Tuning a nanobody against a Rhodobacterales DUF3572 protein

The binder covers a mostly helical surface of a DUF3572 domain-containing protein from Rhodobacterales, where leucines, alanines and a glycine form a nonpolar patch bordered by polar and charged side chains. All structures and binding effects described here are computed, and none has been tested by experiment.

Target sequence: MERQDIAQTRALQALGWLAGQDGLLDGFLHMSGASLADLRAQAQEPAFLASVLDFILQQDDWVIDCAQALGVAPQEIVDARAILGGGDLRHWT

Starting nanobody sequence: QLQLVESGGGLVQAGGSMRLSCAASRNIANLVVGWHRQAPGKQRELVAKIFFEFTIYADSVKGRFTISRDNTKNTVYLQMNSLKVEDTAVYYCAAAPPGETELYWGQGTQVTVSS

Predicted structure:
Amino acid sequence: MERQDIAQTRALQALGWLAGQDGLLDGFLHMSGASLADLRAQAQEPAFLASVLDFILQQDDWVIDCAQALGVAPQEIVDARAILGGGDLRHWT
Amino acid sequence: QLQLVESGGGLVQAGGSMRLSCAASRNIANLVVGWHRQAPGKQRELVAKIFFEFTIYADSVKGRFTISRDNTKNTVYLQMNSLKVEDTAVYYCAAAPPGETELYWGQGTQVTVSS
Repeated sequence: MERQDIAQTRALQALGWLAGQDGLLDGFLHMSGASLADLRAQAQEPAFLASVLDFILQQDDWVIDCAQALGVAPQEIVDARAILGGGDLRHWT
Repeated sequence: QLQLVESGGGLVQAGGSMRLSCAASRNIANLVVGWHRQAPGKQRELVAKIFFEFTIYADSVKGRFTISRDNTKNTVYLQMNSLKVEDTAVYYCAAAPPGETELYWGQGTQVTVSS
């Protein structure tokens, strides 16, 4: 519960950073098929938050910039993704 | 260091409404702030979180509770409508500053819903 909660919080912070990066936000929406309305409606879904982190993780400089803006090490972005996407062995997607 | 002070709890009849407030000792615009609750004999559970325009709710409160914030007052609110006896708990405000992995917790405020 606490690990999932921390990972969720980190992903929300990353989403907030991404939303402030106009070009990157547009790229995420295009690649994911998501709309701006989906950002608000889906923010509580672990799969959606994981897709935000997956997008950022595609480019090392995006991960570095995001982590710097959040005041965390880049590894904390990687760790949050792992927890959201595969922390429960009973849910494989 | 961040201090969080909850207020607004008390006794309310089922079906009623109540608003909780969480006053922060510093600017909260860049923080993820949330409400958690702990009912007697149960583990603490997330109720709602807010970060900028993004909100997350526990399934048990979705549609009945609304989290909001006023950055000019460094305050986060939890509007609780259509209250049920099962909502009886101690409600805690919690925040996650950037770069930190541990939550900062308030002391909690009791909410009691009578039938």

At the start, the binder's CDR2 loop makes most of the contacts. Its Phe51, Phe52, Phe54 and Ile56 cover the nonpolar patch, while its Lys49 and Glu53 form salt bridges with target Asp5 and Arg40, respectively. CDR1 and CDR3 also reach the target.

1. Q: What is the predicted verdict on I56F? A: Unfavorable: weaker binding than the start. Binder Ile56 nestles against target Gln8, Leu12 and Gln44. With phenylalanine there, the nanobody has no reliable modeled placement. The ring is still nonpolar, but may be too large or too flat for this spot. Ile56 stays.

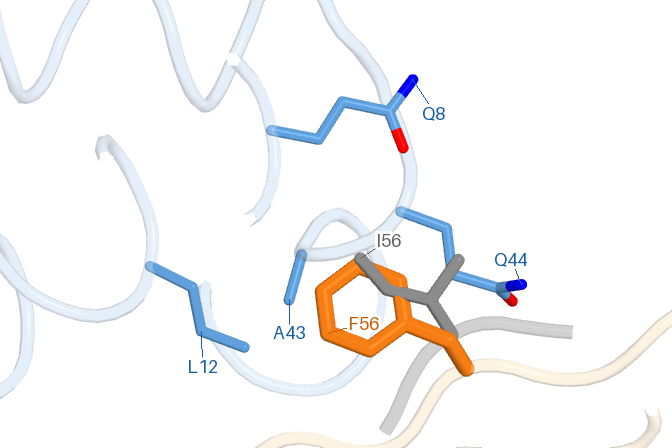
I56F is shown with the old side chain in gray, the new one in orange, and target Gln8, Leu12, Ala43 and Gln44 in blue. In every panel, a dashed line is a polar contact in that particular model; the text follows the consensus of the predictions, so the two can differ.

2. Q: Is V32Q expected to enhance affinity, reduce it or leave it alone? A: To reduce it. Binder Val32, in CDR1, rests on target Thr9. The glutamine design yields no trustworthy complex, so its contacts are unknown. A longer, polar side chain plausibly fits poorly where a compact one lies against the helix. Val32 stays.

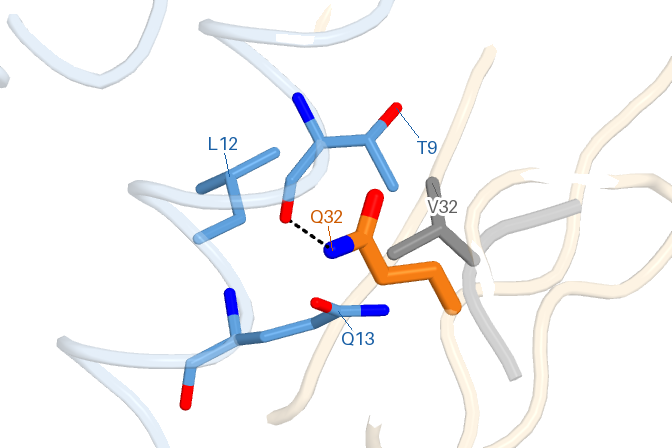
V32Q is shown with target Thr9, Leu12 and Gln13.

3. Q: Would I56T bind less well than the best design so far, which is still the start? A: Yes, it is predicted to. How this design sits on the target is uncertain. Threonine branches like isoleucine but is shorter and carries a hydroxyl, so it probably covers target Leu12 less effectively. The mutation is dropped.

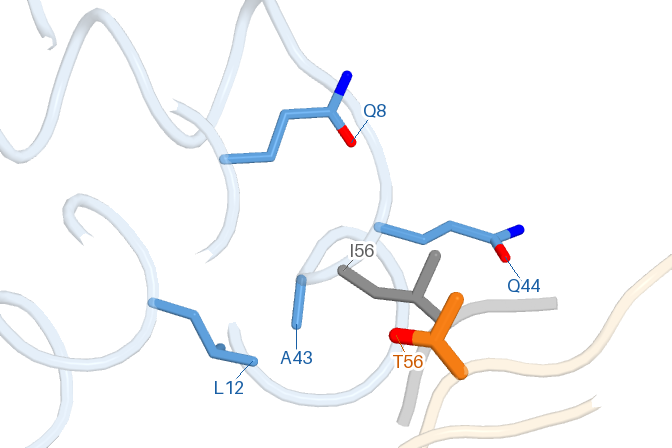
I56T appears beside target Gln8, Leu12, Ala43 and Gln44.

4. Q: Does I56Q make the binder stick better? A: No, computed binding worsens, and Ile56 stays. Glutamine could in principle hydrogen-bond with target Gln8 or Gln44, but no dependable arrangement emerges. Taken with phenylalanine and threonine, this suggests that the site needs both isoleucine's shape and its nonpolar character.

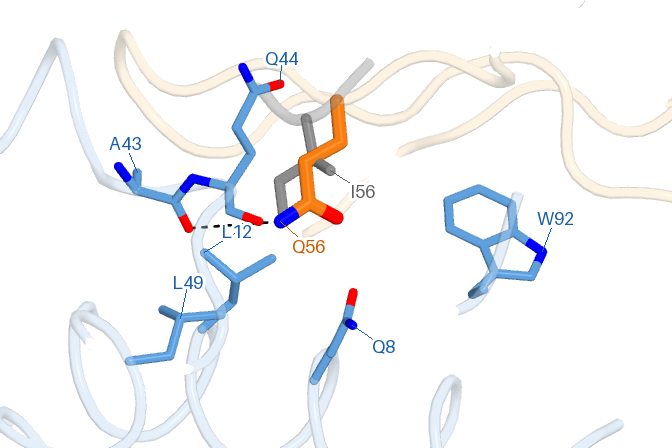
I56Q is drawn with target Gln8, Leu12, Ala43, Gln44, Leu49 and Trp92.

5. Q: What is the verdict on A96L? A: Very favorable: much stronger predicted binding. In CDR3, binder Ala96 only grazes target Thr9 and Gln13. Leucine settles against Thr9, and binder Leu103 gains contact with target Glu2. The larger side chain likely fills space that alanine leaves empty. This becomes the best design so far.

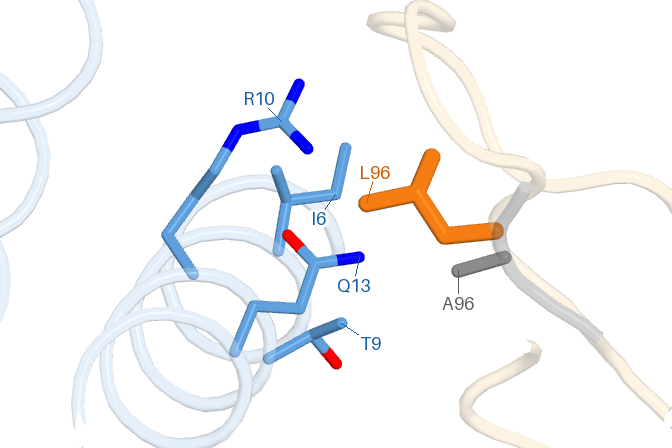
A96L is shown with target Ile6, Thr9, Arg10 and Gln13.

6. Q: How should the effect of F52R on affinity be classed? A: As enhancing, by prediction. In the Leu96 design, binder Phe52 has no consistent hold on the target. Arginine lies against target Gly16 and hydrogen-bonds to its backbone. Glycine leaves the backbone accessible, which may reward a long side chain able to donate a hydrogen bond. F52R is carried forward with A96L.

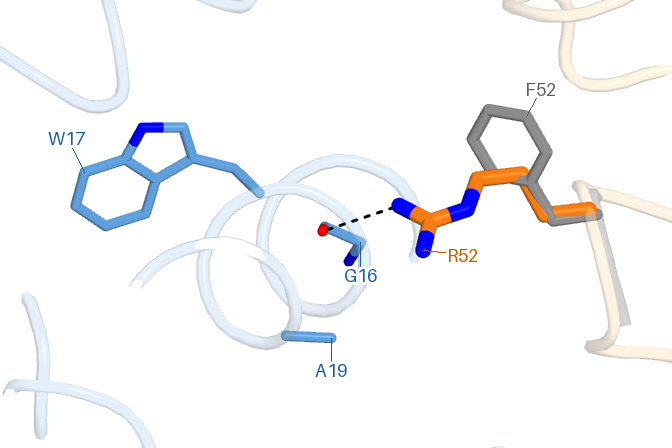
F52R appears beside target Gly16, Trp17 and Ala19.

7. Q: Would F54L bind less well than the best design so far? A: Yes, modeled binding is weaker. Binder Phe54 touches target Leu12, Leu15, Leu39, Arg40 and Ala43, and leucine keeps all but Leu39. Binder Arg52 also loses its packing against target Gly16, and binder Tyr57 its backbone hydrogen bond to target Gln44. The full ring seems to help seat the whole loop, and Phe54 stays.

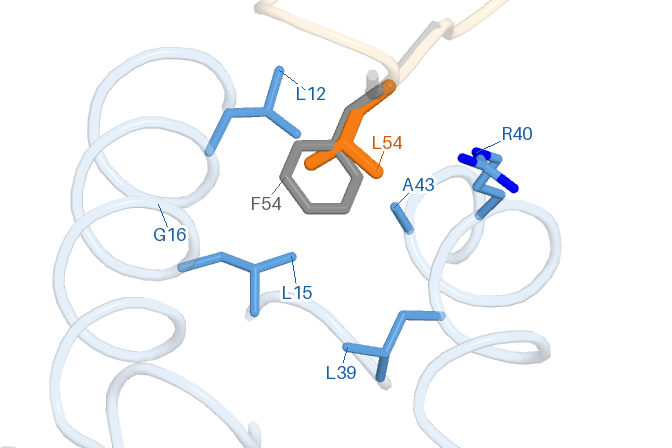
F54L is drawn with target Leu12, Leu15, Gly16, Leu39, Arg40 and Ala43.

8. Q: Does F51N tighten the binder's grip? A: No, predicted binding is far worse. Binder Phe51 lies across target Leu12 and Gln13, whereas the asparagine design cannot be placed with any certainty. A small polar amide presumably cannot replace the ring's broad nonpolar face. Phe51 is retained.

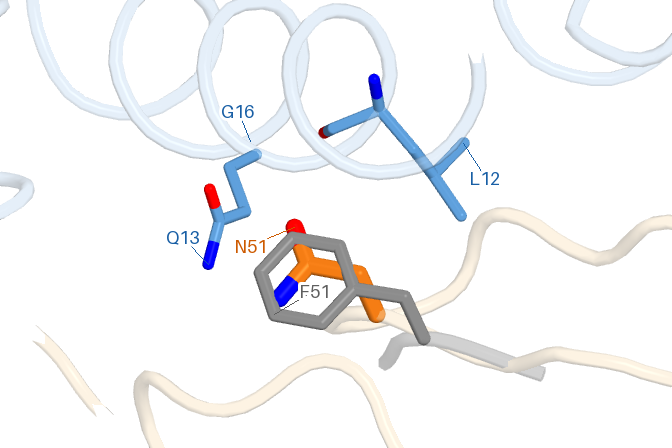
F51N is shown with target Leu12, Gln13 and Gly16.

9. Q: What is the verdict on E53F+I56Y? A: Very unfavorable: much weaker computed binding. Beforehand, binder Glu53 just brushes target Arg40, and binder Ile56 meets target Gln8, Leu12 and Gln44. Afterward, the complex is too uncertain to read. Tyrosine may share phenylalanine's difficulty at position 56, but the blame cannot be divided between the mutations. Neither is kept.

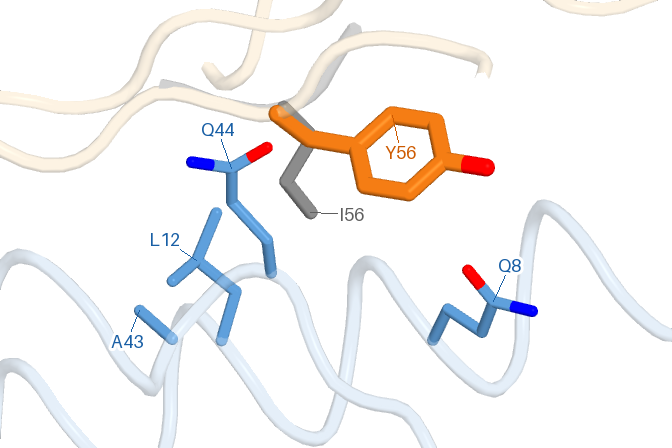
I56Y appears beside target Gln8, Leu12, Ala43 and Gln44.

10. Q: Is I56P affinity-enhancing, affinity-reducing or neutral? A: It is predicted to be strongly affinity-reducing. Proline keeps contact with target Gln44 but gives up Gln8 and Leu12, and new packing of binder Lys49 against Gln8 does not compensate. Lost nonpolar coverage is a likely cause, and proline may also strain the backbone. Ile56 stays.

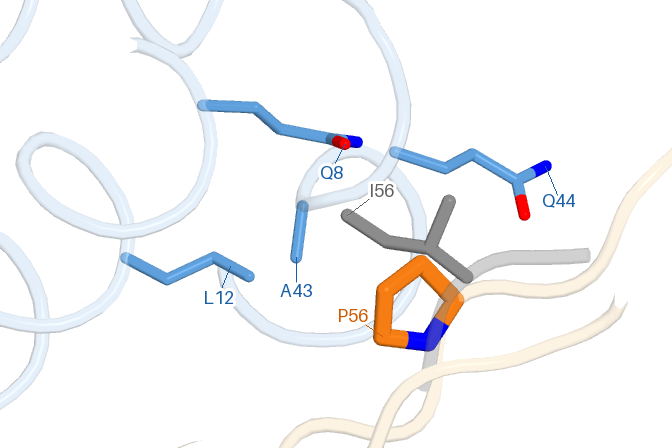
I56P is drawn with target Gln8, Leu12, Ala43 and Gln44.

11. Q: Would K49G bind less well than the best design so far? A: Yes, far less well, by prediction. Binder Lys49 forms a salt bridge with target Asp5 and hydrogen-bonds to that residue's backbone and to target Gln8 and Thr9. Glycine has no side chain to do this, and no convincing complex results. This polar network appears important, and Lys49 remains.

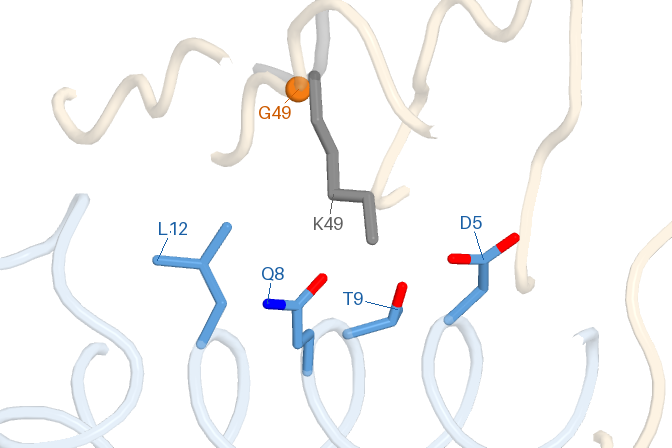
K49G is shown with target Asp5, Gln8, Thr9 and Leu12.

12. Q: Does T55A make the binder stick better? A: Yes, modeled binding improves. Binder residue 55 only skims the target, at Gln44 before and Ala43 after. Elsewhere, binder Phe51 and Phe54 gain packing against target Gly16, and binder Lys49 against target Gln8, while binder His36 and Lys49 lose their bonds to target Asp5, salt bridge included. The benefit may be indirect, through a reseating of CDR2. T55A joins A96L and F52R.

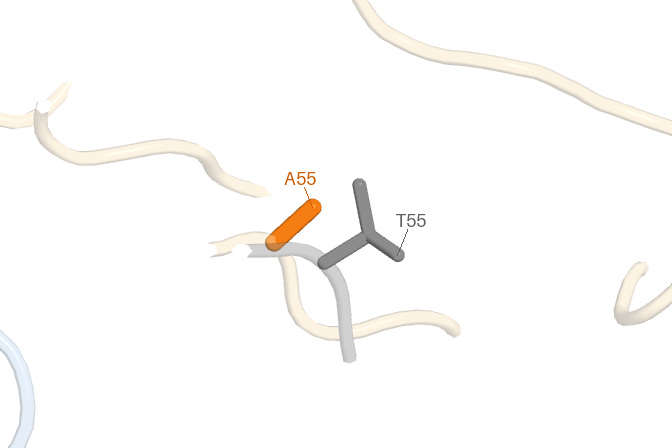
T55A is shown alone, with no target residue near enough to draw.

13. Q: What is the verdict on E53Y? A: Very unfavorable: much weaker expected binding. Tyrosine leans on target Arg40, which binder Glu53 hardly reaches, and the bonds to target Asp5 return. However, binder Phe54 loses target Gly16 and Ala19, and binder Lys49 its packing against target Gln8. Removing a negative charge near Arg40, disturbing Phe54, or both could be responsible. Glu53 stays.

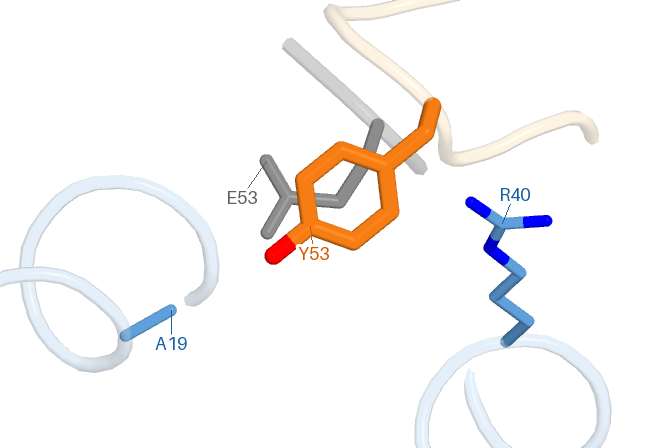
E53Y appears beside target Ala19 and Arg40.

14. Q: How should the effect of R52L on affinity be classed? A: As reducing, by prediction. Leucine still touches target Gly16 but cannot hydrogen-bond to it. Binder Phe51 and Phe54 lose Gly16, and Phe54 also loses target Ala19, although the bonds to target Asp5 reappear. Both leucine and phenylalanine trail arginine here, which suggests that its reach and polar tip matter. Arg52 is retained.

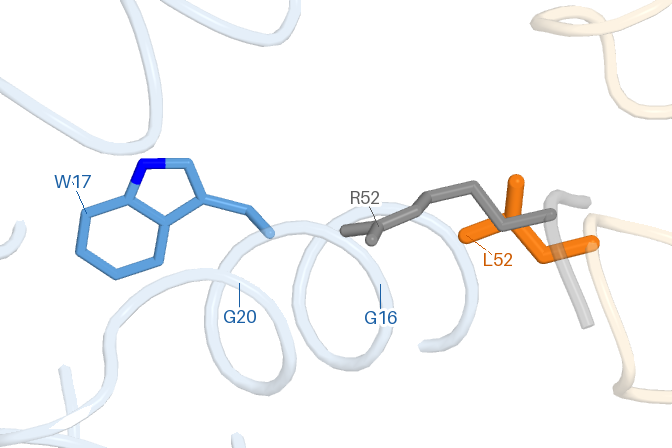
R52L is drawn with target Gly16, Trp17 and Gly20.

15. Q: Would K49N+E53D bind less well than the best design so far? A: Yes, computed binding is far weaker. Binder Lys49 hydrogen-bonds to target Gln8 and Thr9, and binder Glu53 lies at the edge of target Arg40. Both replacements are shorter and may fail to span those gaps, but the resulting complex is unreliable and neither mutation is tested alone. Both are dropped.

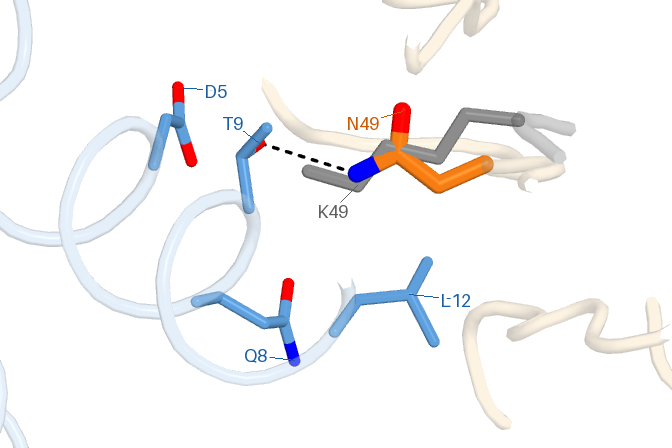
K49N is shown with target Asp5, Gln8, Thr9 and Leu12.

16. Q: Does L31D+E100S tighten the binder's grip? A: Yes, predicted binding improves. Binder residue 31, in CDR1, makes no lasting target contact as either leucine or aspartate. Binder residue 100, in CDR3, hydrogen-bonds through its backbone to target Arg10 before and after. The contacts do not explain the gain, and neither mutation can take sole credit. Both are carried forward.

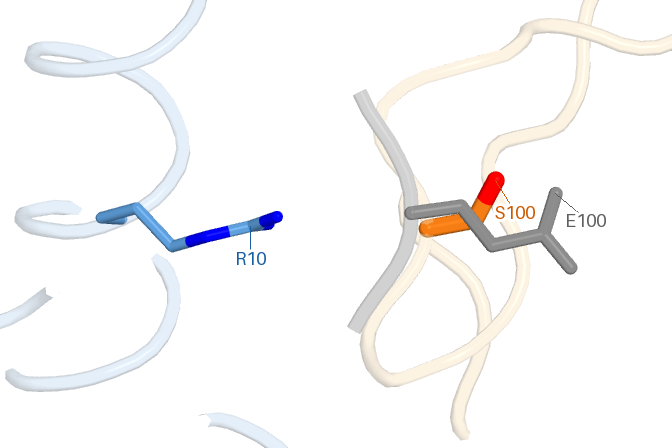
E100S appears beside target Arg10.

17. Q: What is the verdict on G99L? A: Unfavorable: weaker modeled binding. Binder Gly99 makes a backbone-to-backbone hydrogen bond with target Leu70, which leucine trades for packing against target Gly71. Binder Ser100 and Thr101 lose their contacts with target Arg10 and Ile6, respectively, though binder Lys49 regains its bond to the backbone of target Asp5. Glycine probably permits a CDR3 shape that leucine disfavors. Gly99 stays.

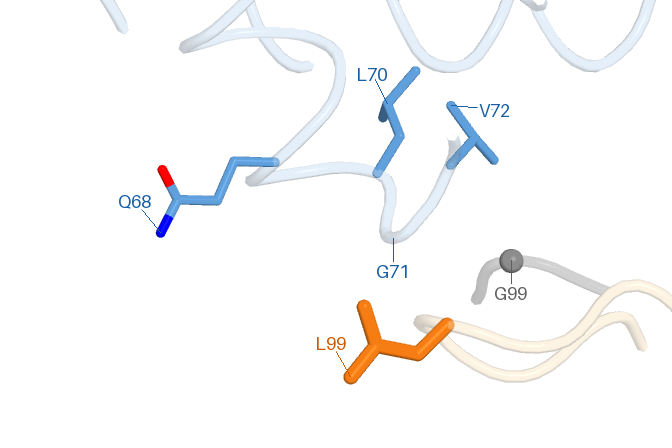
G99L is drawn with target Gln68, Leu70, Gly71 and Val72.

The best design overall is design 16, which carries L31D+F52R+T55A+A96L+E100S and is predicted to bind far better than the start.

Final sequence: QLQLVESGGGLVQAGGSMRLSCAASRNIANDVVGWHRQAPGKQRELVAKIFREFAIYADSVKGRFTISRDNTKNTVYLQMNSLKVEDTAVYYCAALPPGSTELYWGQGTQVTVSS

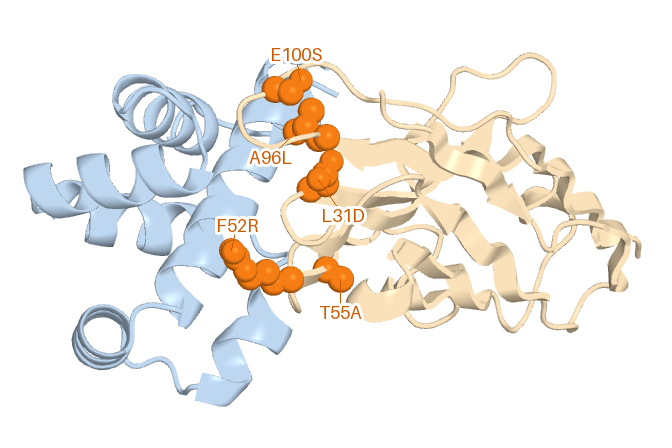
The whole final complex shows the target in pale blue and the binder in pale orange, with side chains that differ from the start as orange spheres.

Against this target, the predictions favor a closely fitted nonpolar center in CDR2. Binder Phe51 and Phe54 supply aromatic rings for the patch around target Leu12, Leu15, Gly16 and Leu39, and binder Ile56 outperforms every replacement tried. Around that center they favor long, charged binder side chains: Lys49 toward target Gln8 and Thr9, Arg52 at target Gly16, and Glu53 near target Arg40. Arg52 keeps its packing in the final model but not its hydrogen bond, so that bond is a tentative explanation. The salt bridge to target Asp5 appears dispensable.

Elsewhere on the binder, the predictions favor compact valine at 32, alanine over threonine at 55, and glycine at 99, where the backbone meets the target. They strongly favor leucine over alanine at 96, although its target partner shifts from Thr9 to Met1 in the final model. Binder Asp31 and Ser100 are supported only as a pair. The changes to avoid, by these predictions, are shrinking the rings at 51 and 54, removing the lysine at 49, replacing isoleucine at 56, and exchanging the charged residues at 52 and 53 for bulky uncharged ones.